# An antibody Fv against a bacterial acyl carrier protein

Target, a bacterial acyl carrier protein: MEQKIINILSEIKEDETLKNSLSSDSKIIDKVGLDSLQMINFILMVEEAFNIEIDYEEFDFDYLESINSFCNFLKAI

Starting Fv, heavy and light variable domains: VH: EVQLVESGGGLVQPGGSLRLSCAASGFTLKKYNMHWVRQAPGKGLEWLGEIFPILGIIDYADSVKGRFTISADTSKNTAYLQMNSLRAEDTAVYYCARLRHSRRYLALDYWGQGTLVTVSS VL: DIQMTQSPSSLSASVGDRVTITCRASQDIRNYLAWYQQKPGKAPKLLIYSADTLQSGVPSRFSGSGSGTDFTLTISSLQPEDFATYYCQQIYRLPLTFGQGTKVEIK

The predicted pose of the binder on its target:
Amino acid sequence: MEQKIINILSEIKEDETLKNSLSSDSKIIDKVGLDSLQMINFILMVEEAFNIEIDYEEFDFDYLESINSFCNFLKAI
Amino acid sequence: EVQLVESGGGLVQPGGSLRLSCAASGFTLKKYNMHWVRQAPGKGLEWLGEIFPILGIIDYADSVKGRFTISADTSKNTAYLQMNSLRAEDTAVYYCARLRHSRRYLALDYWGQGTLVTVSS
Amino acid sequence: DIQMTQSPSSLSASVGDRVTITCRASQDIRNYLAWYQQKPGKAPKLLIYSADTLQSGVPSRFSGSGSGTDFTLTISSLQPEDFATYYCQQIYRLPLTFGQGTKVEIK
């Protein structure tokens, strides 16, 4: 799960170095930084990669604190 | 049924201010990325900016950054465009539009009817 | 910024004709392209998203194709109600940008 998230972030940022620099405890918001369209595309690519649907009414910005916290949110779906 | 209704357009002098409203119905505006687009008479479409209320994200086109402010009141299901320091080139029909970002596609799927802003002395 | 260039700027065609409009992006936008129809005095209406997928309720005579930088909107048999201006739009990166439009006139 985590490696797919890292690969998606690398693709969105167009930065292959993220595949080597990001880990489970990396802070998505602080370290990666996404604008609104990048965030929308990130969520959509995640939905496609894991065949899930993310309900934005249940979405909390705190889930994006780290790759690990985001993965925990996804597992709870 | 999804509906977007712009209001607040009118005639204003250069240097003036105007606030446009985009009232949404049939969906929860907080959950959607909302966009403002304008069209000068006889011209094409120009993107102005967006707000994604649940994520707390707002972005602007360079042409309006510093003069225009986008906001939302999620309790009223309404987005706003505050326009300050208006110029003649801001004369246009102003649209709000919803970004659909569900499963496998992105598009501005619903548009309001538009509201005309005329900046003239 | 990603520039979107449409061709032609305008065209005239007869009812029943096959009409083709092209759109070129200044960089690779994958399939993140939408087509809109706008009639005089009306808001734009979504026709096609993801380059090739028809929006619900859009007649099957409309089709889209392409990926990367080159995209095409086709009307297989032009009808009188298809008199409009057509816009392509990239939704790959901010700022969102539109083509300059193609005005389709019925002879």
């Amino acid at each position: 799960m985590e490696q797919k998230i890292i690969n998606i972030l690398s693709e969105i940022k167009e930065d292959e170095t993220l595949k080597n620099s990001l880990s489970s405890d990396s802070k998505i918001i602080d370290k990666v930084g996404l604008d609104s369209l990048q965030m929308i595309n990130f969520i959509l690519m995640v939905e496609e990669a894991f065949n899930i649907e993310i309900d934005y009414e249940e979405f909390d910005f705190d889930y994006l604190e780290s790759i690990n916290s985001f993965c925990n949110f996804l597992k709870a779906i | 049924e999804v509906q977007l209704v712009e209001s607040g357009g009118g005639l204003v002098q250069p240097g003036g201010s105007l606030r446009l409203s985009c009232a949404a119905s049939g969906f929860t505006l907080k959950k959607y990325n909302m966009h403002w687009v304008r069209q000068a008479p006889g011209k094409g479409l120009e993107w102005l900016g967006e707000i994604f209320p649940i994520l707390g994200i707002i972005d602007y086109a360079d042409s309006v950054k510093g003069r225009f402010t986008i906001s939302a009141d999620t309790s009223k299901n309404t987005a706003y465009l505050q326009m300050n320091s208006l110029r003649a080139e801001d004369t246009a029909v102003y649209y709000c539009a919803r970004l659909r970002h569900s499963r496998r596609y992105l598009a501005l799927d619903y548009w309001g009817q538009g509201t005309l802003v005329t900046v003239s002395s | 910024d990603i520039q979107m260039t449409q061709s032609p700027s305008s065209l005239s065609a007869s009812v029943g004709d096959r009409v083709t409009i092209t759109c070129r992006a200044s960089q690779d936008i994958r399939n993140y392209l939408a087509w809109y129809q706008q009639k005089p005095g009306k808001a734009p209406k979504l026709l096609i998203y993801s380059a090739d997928t028809l929006q619900s309720g859009v007649p099957s005579r409309f089709s889209g194709s392409g990926s990367g930088t080159d995209f095409t909107l086709t009307i297989s048999s032009l009808q009188p109600e298809d008199f409009a201006t057509y816009y392509c739009q990239q939704i790959y990166r901010l700022p969102l940008t539109f083509g300059q439009g193609t005005k389709v006139e019925i002879k």

The site centers on the target's helical stretch from Ser36 to Glu48, along with Tyr56, Phe59, Phe61 and their neighbors. Binder residues carry the prefix H: or L:, target residues carry none, and numbering is sequential along each chain. Every complex here is a model, and every binding outcome is a prediction rather than a measurement.

## The heavy-chain loops

The starting design has no reliable pose, so its residues have no assignable contacts. The first mutant, H:N33I, replaces a polar side chain in CDR-H1 with a branched hydrophobic one. The prediction is level with the start, and the pose stays uncertain.

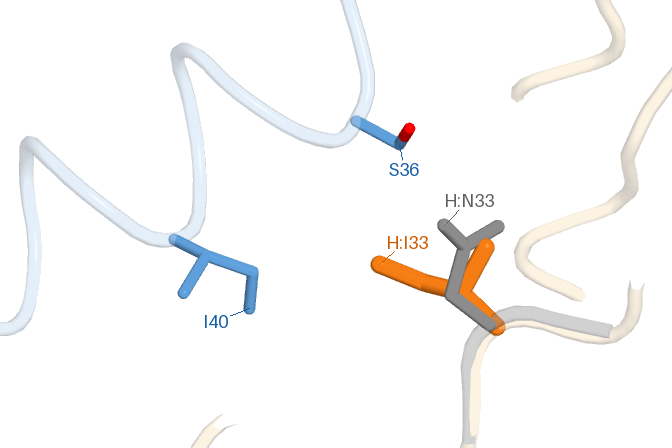
H:N33I near Ser36 and Ile40, with the old binder laid onto the new pose, the old side chain gray, the new one orange and target residues blue. Dashes in these pictures mark polar contacts in a single prediction; a bond that most other predictions lack is treated as absent in the text.

H:L106F puts an aromatic ring in place of an unplaced CDR-H3 leucine. Predicted binding hardly changes, and there is still no dependable pose to interpret.

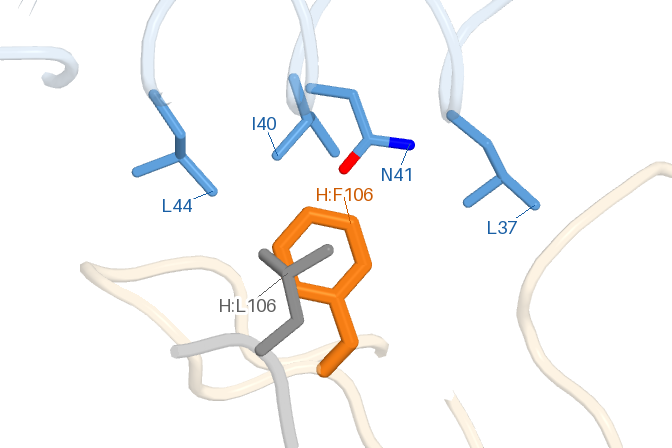
H:L106F with Leu37, Ile40, Asn41 and Leu44.

H:L99I reshapes another CDR-H3 leucine with no known partners. This mutant also ties in the prediction and leaves the docking unresolved.

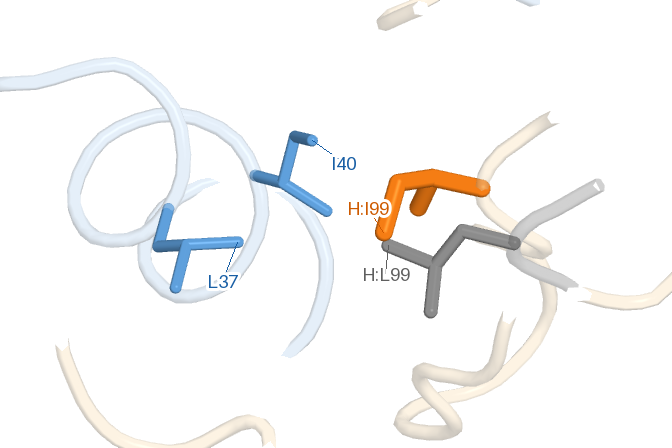
H:L99I with Leu37 and Ile40.

H:F52W enlarges a CDR-H2 ring whose contacts are likewise unknown. It comes out ahead in the prediction and becomes the best design so far. A pose emerges with H:Trp52 against Ser36 and Ile40, suggesting that the broader indole gives the loop a firm seat on this helix.

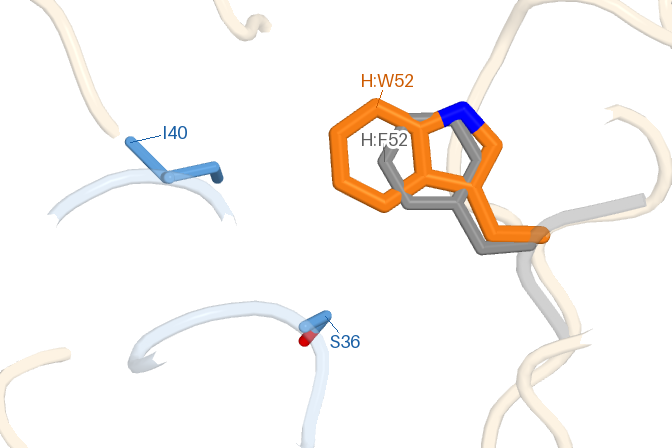
H:F52W beside Ser36 and Ile40, with the old binder laid onto the new pose.

## CDR-H3, CDR-L3 and the target helix

H:L99E introduces a charge where the leucine grazes Leu37 and Ile40. The predicted result is a draw, so leucine stays. Glutamate grazes the same residues, while H:Ile57, H:Arg103 and H:Arg104 pick up packing on Ser36, Tyr56 and Leu44, respectively. Position 99 seems to contribute little directly.

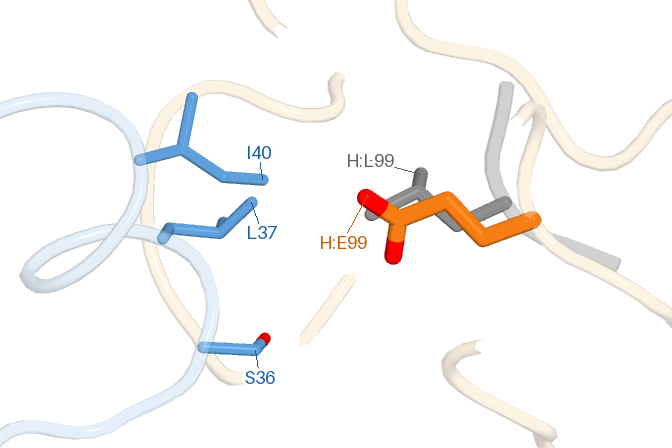
H:L99E with Ser36, Leu37 and Ile40.

H:R103Y replaces an arginine that lies against Leu44 and forms salt bridges with Glu47 and Glu53. The mutant is neither ahead nor behind in the prediction and is set aside. Tyrosine packs on Ile40, Ile43 and Tyr56 instead, perhaps trading charge pairing for hydrophobic contact of similar worth.

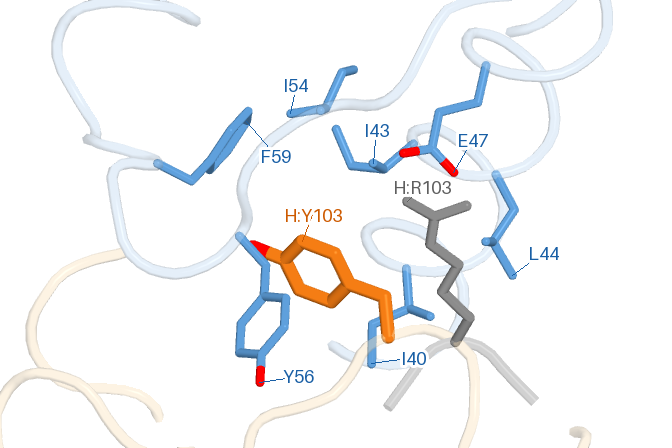
H:R103Y among target residues including Ile40, Ile43, Leu44, Glu47 and Tyr56.

H:L99W places the largest side chain at the leucine that brushes Leu37 and Ile40. It comes out behind in the prediction, and the pose is no longer reliable. Since glutamate is tolerated here, bulk is a likelier problem than the loss of leucine.

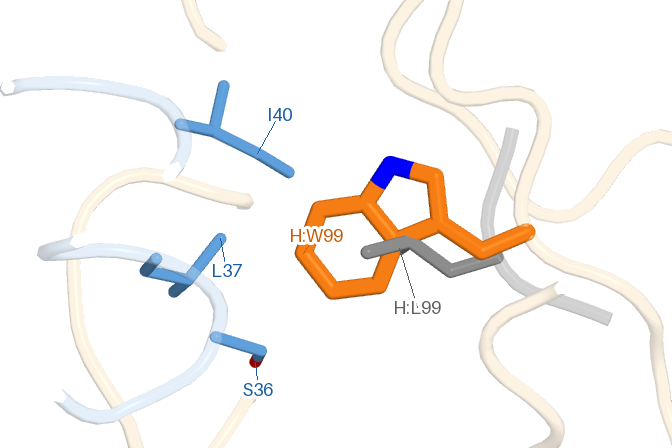
H:L99W with Ser36, Leu37 and Ile40.

H:H101F changes a CDR-H3 histidine that rests on Tyr56. The prediction puts this mutant ahead, and it is carried forward. Phenylalanine keeps Tyr56 and adds Ile40 and Ile43, a hydrophobic patch that probably suits a nonpolar ring better than an imidazole. Nearby, H:Arg103 gives up packing on Leu44 and hydrogen-bonds to the backbone of Ile52.

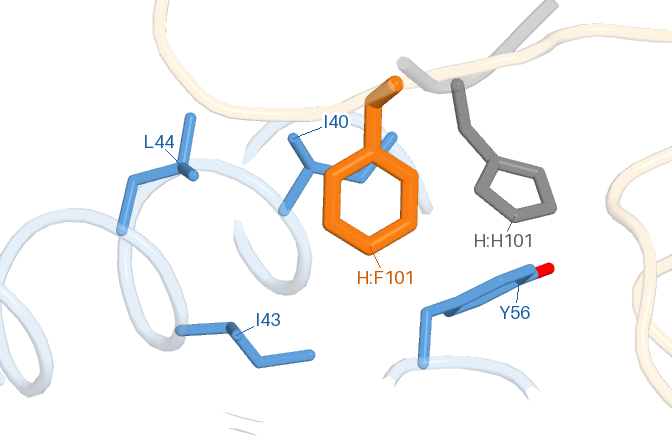
H:H101F with Ile40, Ile43, Leu44 and Tyr56.

L:Y92H alters a CDR-L3 tyrosine that only skims Leu37. With no real change in the prediction, tyrosine is retained. Histidine skims Leu37 and Asn41, so both rings appear peripheral.

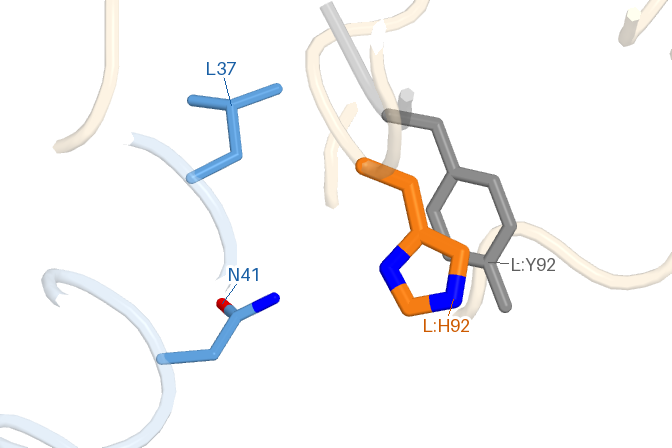
L:Y92H with Leu37 and Asn41.

## Around Tyr56 and Phe61

H:G56R adds a long, positively charged side chain at a CDR-H2 glycine with no lasting target contact. It comes out ahead in the prediction and is now the best design so far. The arginine forms salt bridges with Asp30 and Glu65, which plausibly outweigh the loss of the bridge between L:Arg93 and Glu14.

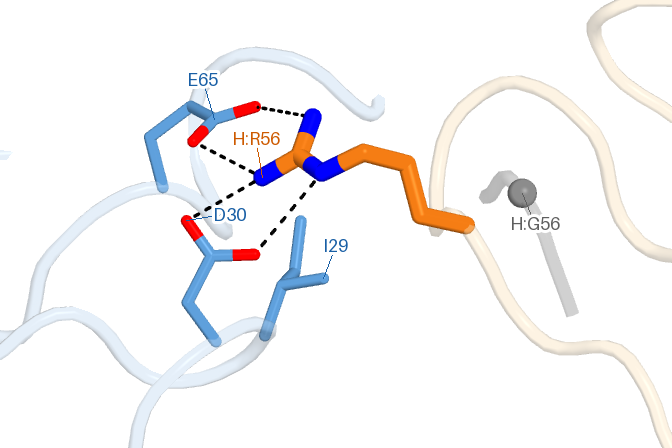
H:G56R with Ile29, Asp30 and Glu65.

H:F101I swaps the ring lying on Ile40, Ile43 and Tyr56 for a smaller aliphatic group. The mutant falls behind in the prediction. Isoleucine holds Ile40 and Tyr56 but misses Ile43. Elsewhere, H:Ser102 leaves Tyr56, H:Trp52 leaves Phe61, and H:Arg56 gains Phe61 while losing Glu65. Taken with the histidine result, this suggests that position 101 needs both a nonpolar surface and a ring's reach.

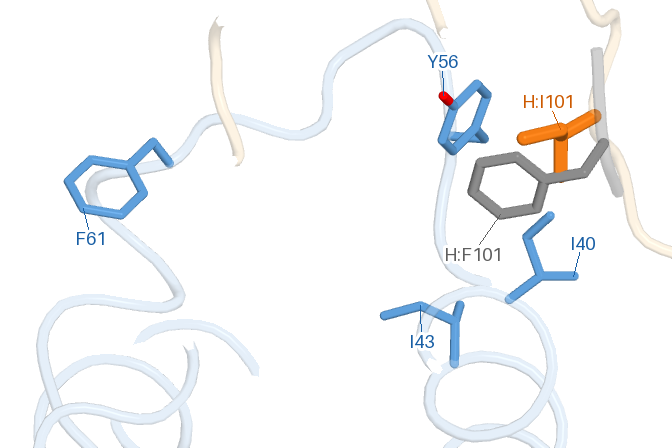
H:F101I with Ile40, Ile43, Tyr56 and Phe61.

H:L106M offers a more flexible chain where leucine packs on Ile40. The two designs are about even in the prediction, and leucine remains. Methionine makes the same contact, apparently as an adequate stand-in, although the bridge from H:Arg56 to Glu65 disappears.

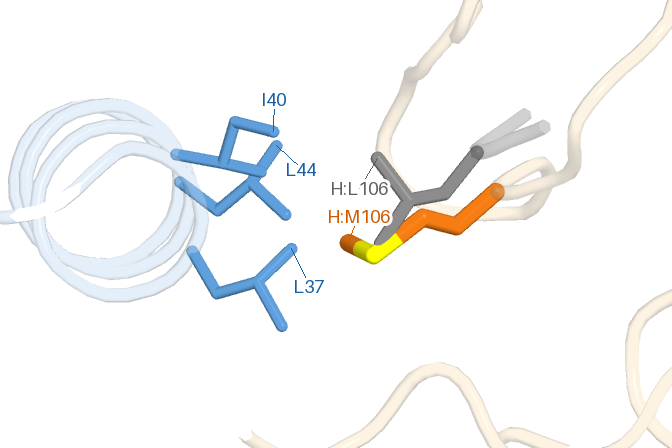
H:L106M with Leu37, Ile40 and Leu44.

The next mutant combines H:K30R and H:K31I in CDR-H1 with H:I54L and H:L55F in CDR-H2. Beforehand, H:Lys30 has no stable contact, H:Lys31 grazes Phe61, H:Ile54 packs on Phe61, and H:Leu55 lies against Ile29, Met39 and Phe61. The combination comes out ahead in the prediction, and all four substitutions are kept.

H:Arg30 now brushes Tyr56, Glu57 and Phe59, while H:Ile31 packs on Tyr56 and H:Leu54 on Tyr56 and Phe59. H:Phe55 sits against Met39, Ile43, Phe59 and Leu64. H:Ile57 gains Met39 and H:Phe101 gains Leu44. H:Arg56 loses its salt bridges and packs on Phe61, which H:Trp52 leaves. Broader hydrophobic coverage is the likely benefit, but no single substitution can be credited.

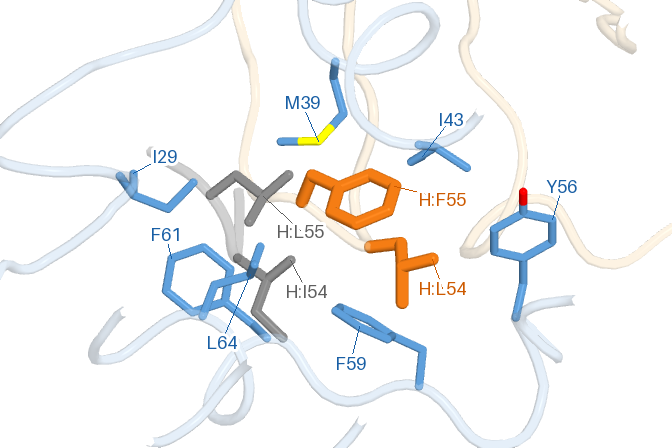
H:L55F and H:I54L among target residues including Met39, Ile43, Tyr56, Phe59, Phe61 and Leu64.

## CDR-H3 beside Leu44

H:R103K shortens an arginine that by now makes only glancing contact with Leu44 and Glu48. The prediction stays essentially where it is, so arginine is kept. Lysine just touches Leu44, as might be expected of a position at the rim.

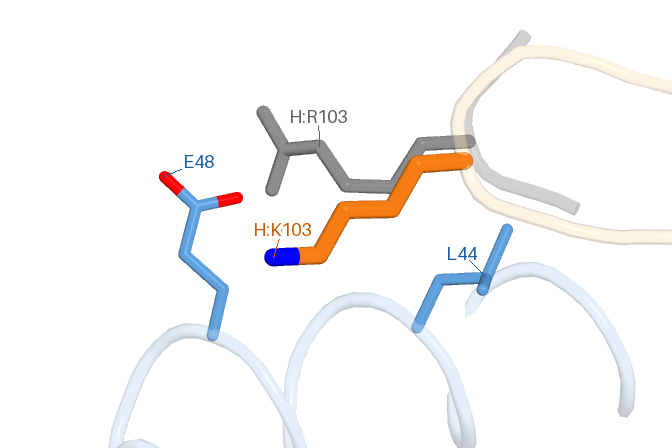
H:R103K with Leu44 and Glu48.

H:L106F is tried again, this time on a leucine lightly touching Leu37 and Ile40. It comes out behind in the prediction. The ring packs on Ile40 and Leu44, and H:Ile57 gains Ser36, but H:Phe101 loses Ile43. The added bulk may displace that neighboring ring, a cost that would not show in the starting design, which has neither H:Phe101 nor a settled pose.

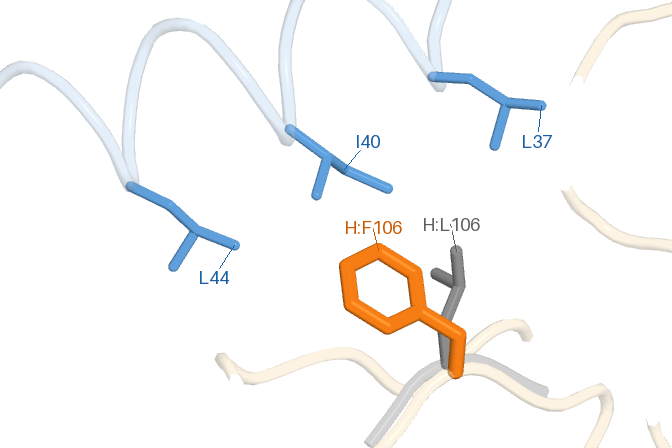
H:L106F with Leu37, Ile40 and Leu44.

## The whole interface

The best design overall carries H:K30R, H:K31I, H:F52W, H:I54L, H:L55F, H:G56R and H:H101F. It comes out far ahead of the start in the prediction, with a confidently modeled interface.

Final Fv: VH: EVQLVESGGGLVQPGGSLRLSCAASGFTLRIYNMHWVRQAPGKGLEWLGEIWPLFRIIDYADSVKGRFTISADTSKNTAYLQMNSLRAEDTAVYYCARLRFSRRYLALDYWGQGTLVTVSS VL: DIQMTQSPSSLSASVGDRVTITCRASQDIRNYLAWYQQKPGKAPKLLIYSADTLQSGVPSRFSGSGSGTDFTLTISSLQPEDFATYYCQQIYRLPLTFGQGTKVEIK

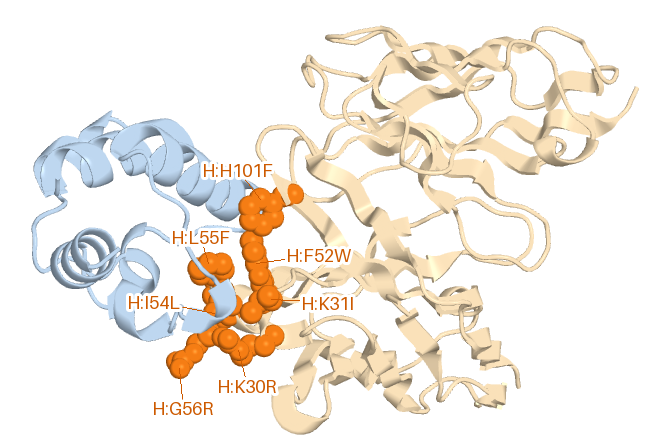
The final complex, with the target pale blue, the binder pale orange and side chains that differ from the start as orange spheres.

The predictions favor hydrophobic coverage of the target's helix and the aromatic residues beside it. They prefer tryptophan at H:52, against Ser36, Met39 and Ile40, and phenylalanine at H:101, spanning Ile40, Ile43, Leu44 and Tyr56. H:Ile31, H:Leu54 and H:Phe55, supported only as part of a group, extend that surface across Met39, Tyr56, Phe59 and Leu64.

Around this core, H:Asn33 and H:Glu50 hydrogen-bond to Ser36, H:Ile57 packs on Asp35 and Met39, and L:Leu94 on Asp35 and Leu37. L:Arg93 again pairs with Glu14. Arginine is favored over glycine at H:56, though it ends up on Phe61 and its salt bridges seem dispensable.

The substitutions tried at H:103 and L:92 make little predicted difference. What the models discourage is a polar ring or a smaller aliphatic group at H:101, and aromatic bulk at H:99 or H:106 once the neighboring side chains are seated.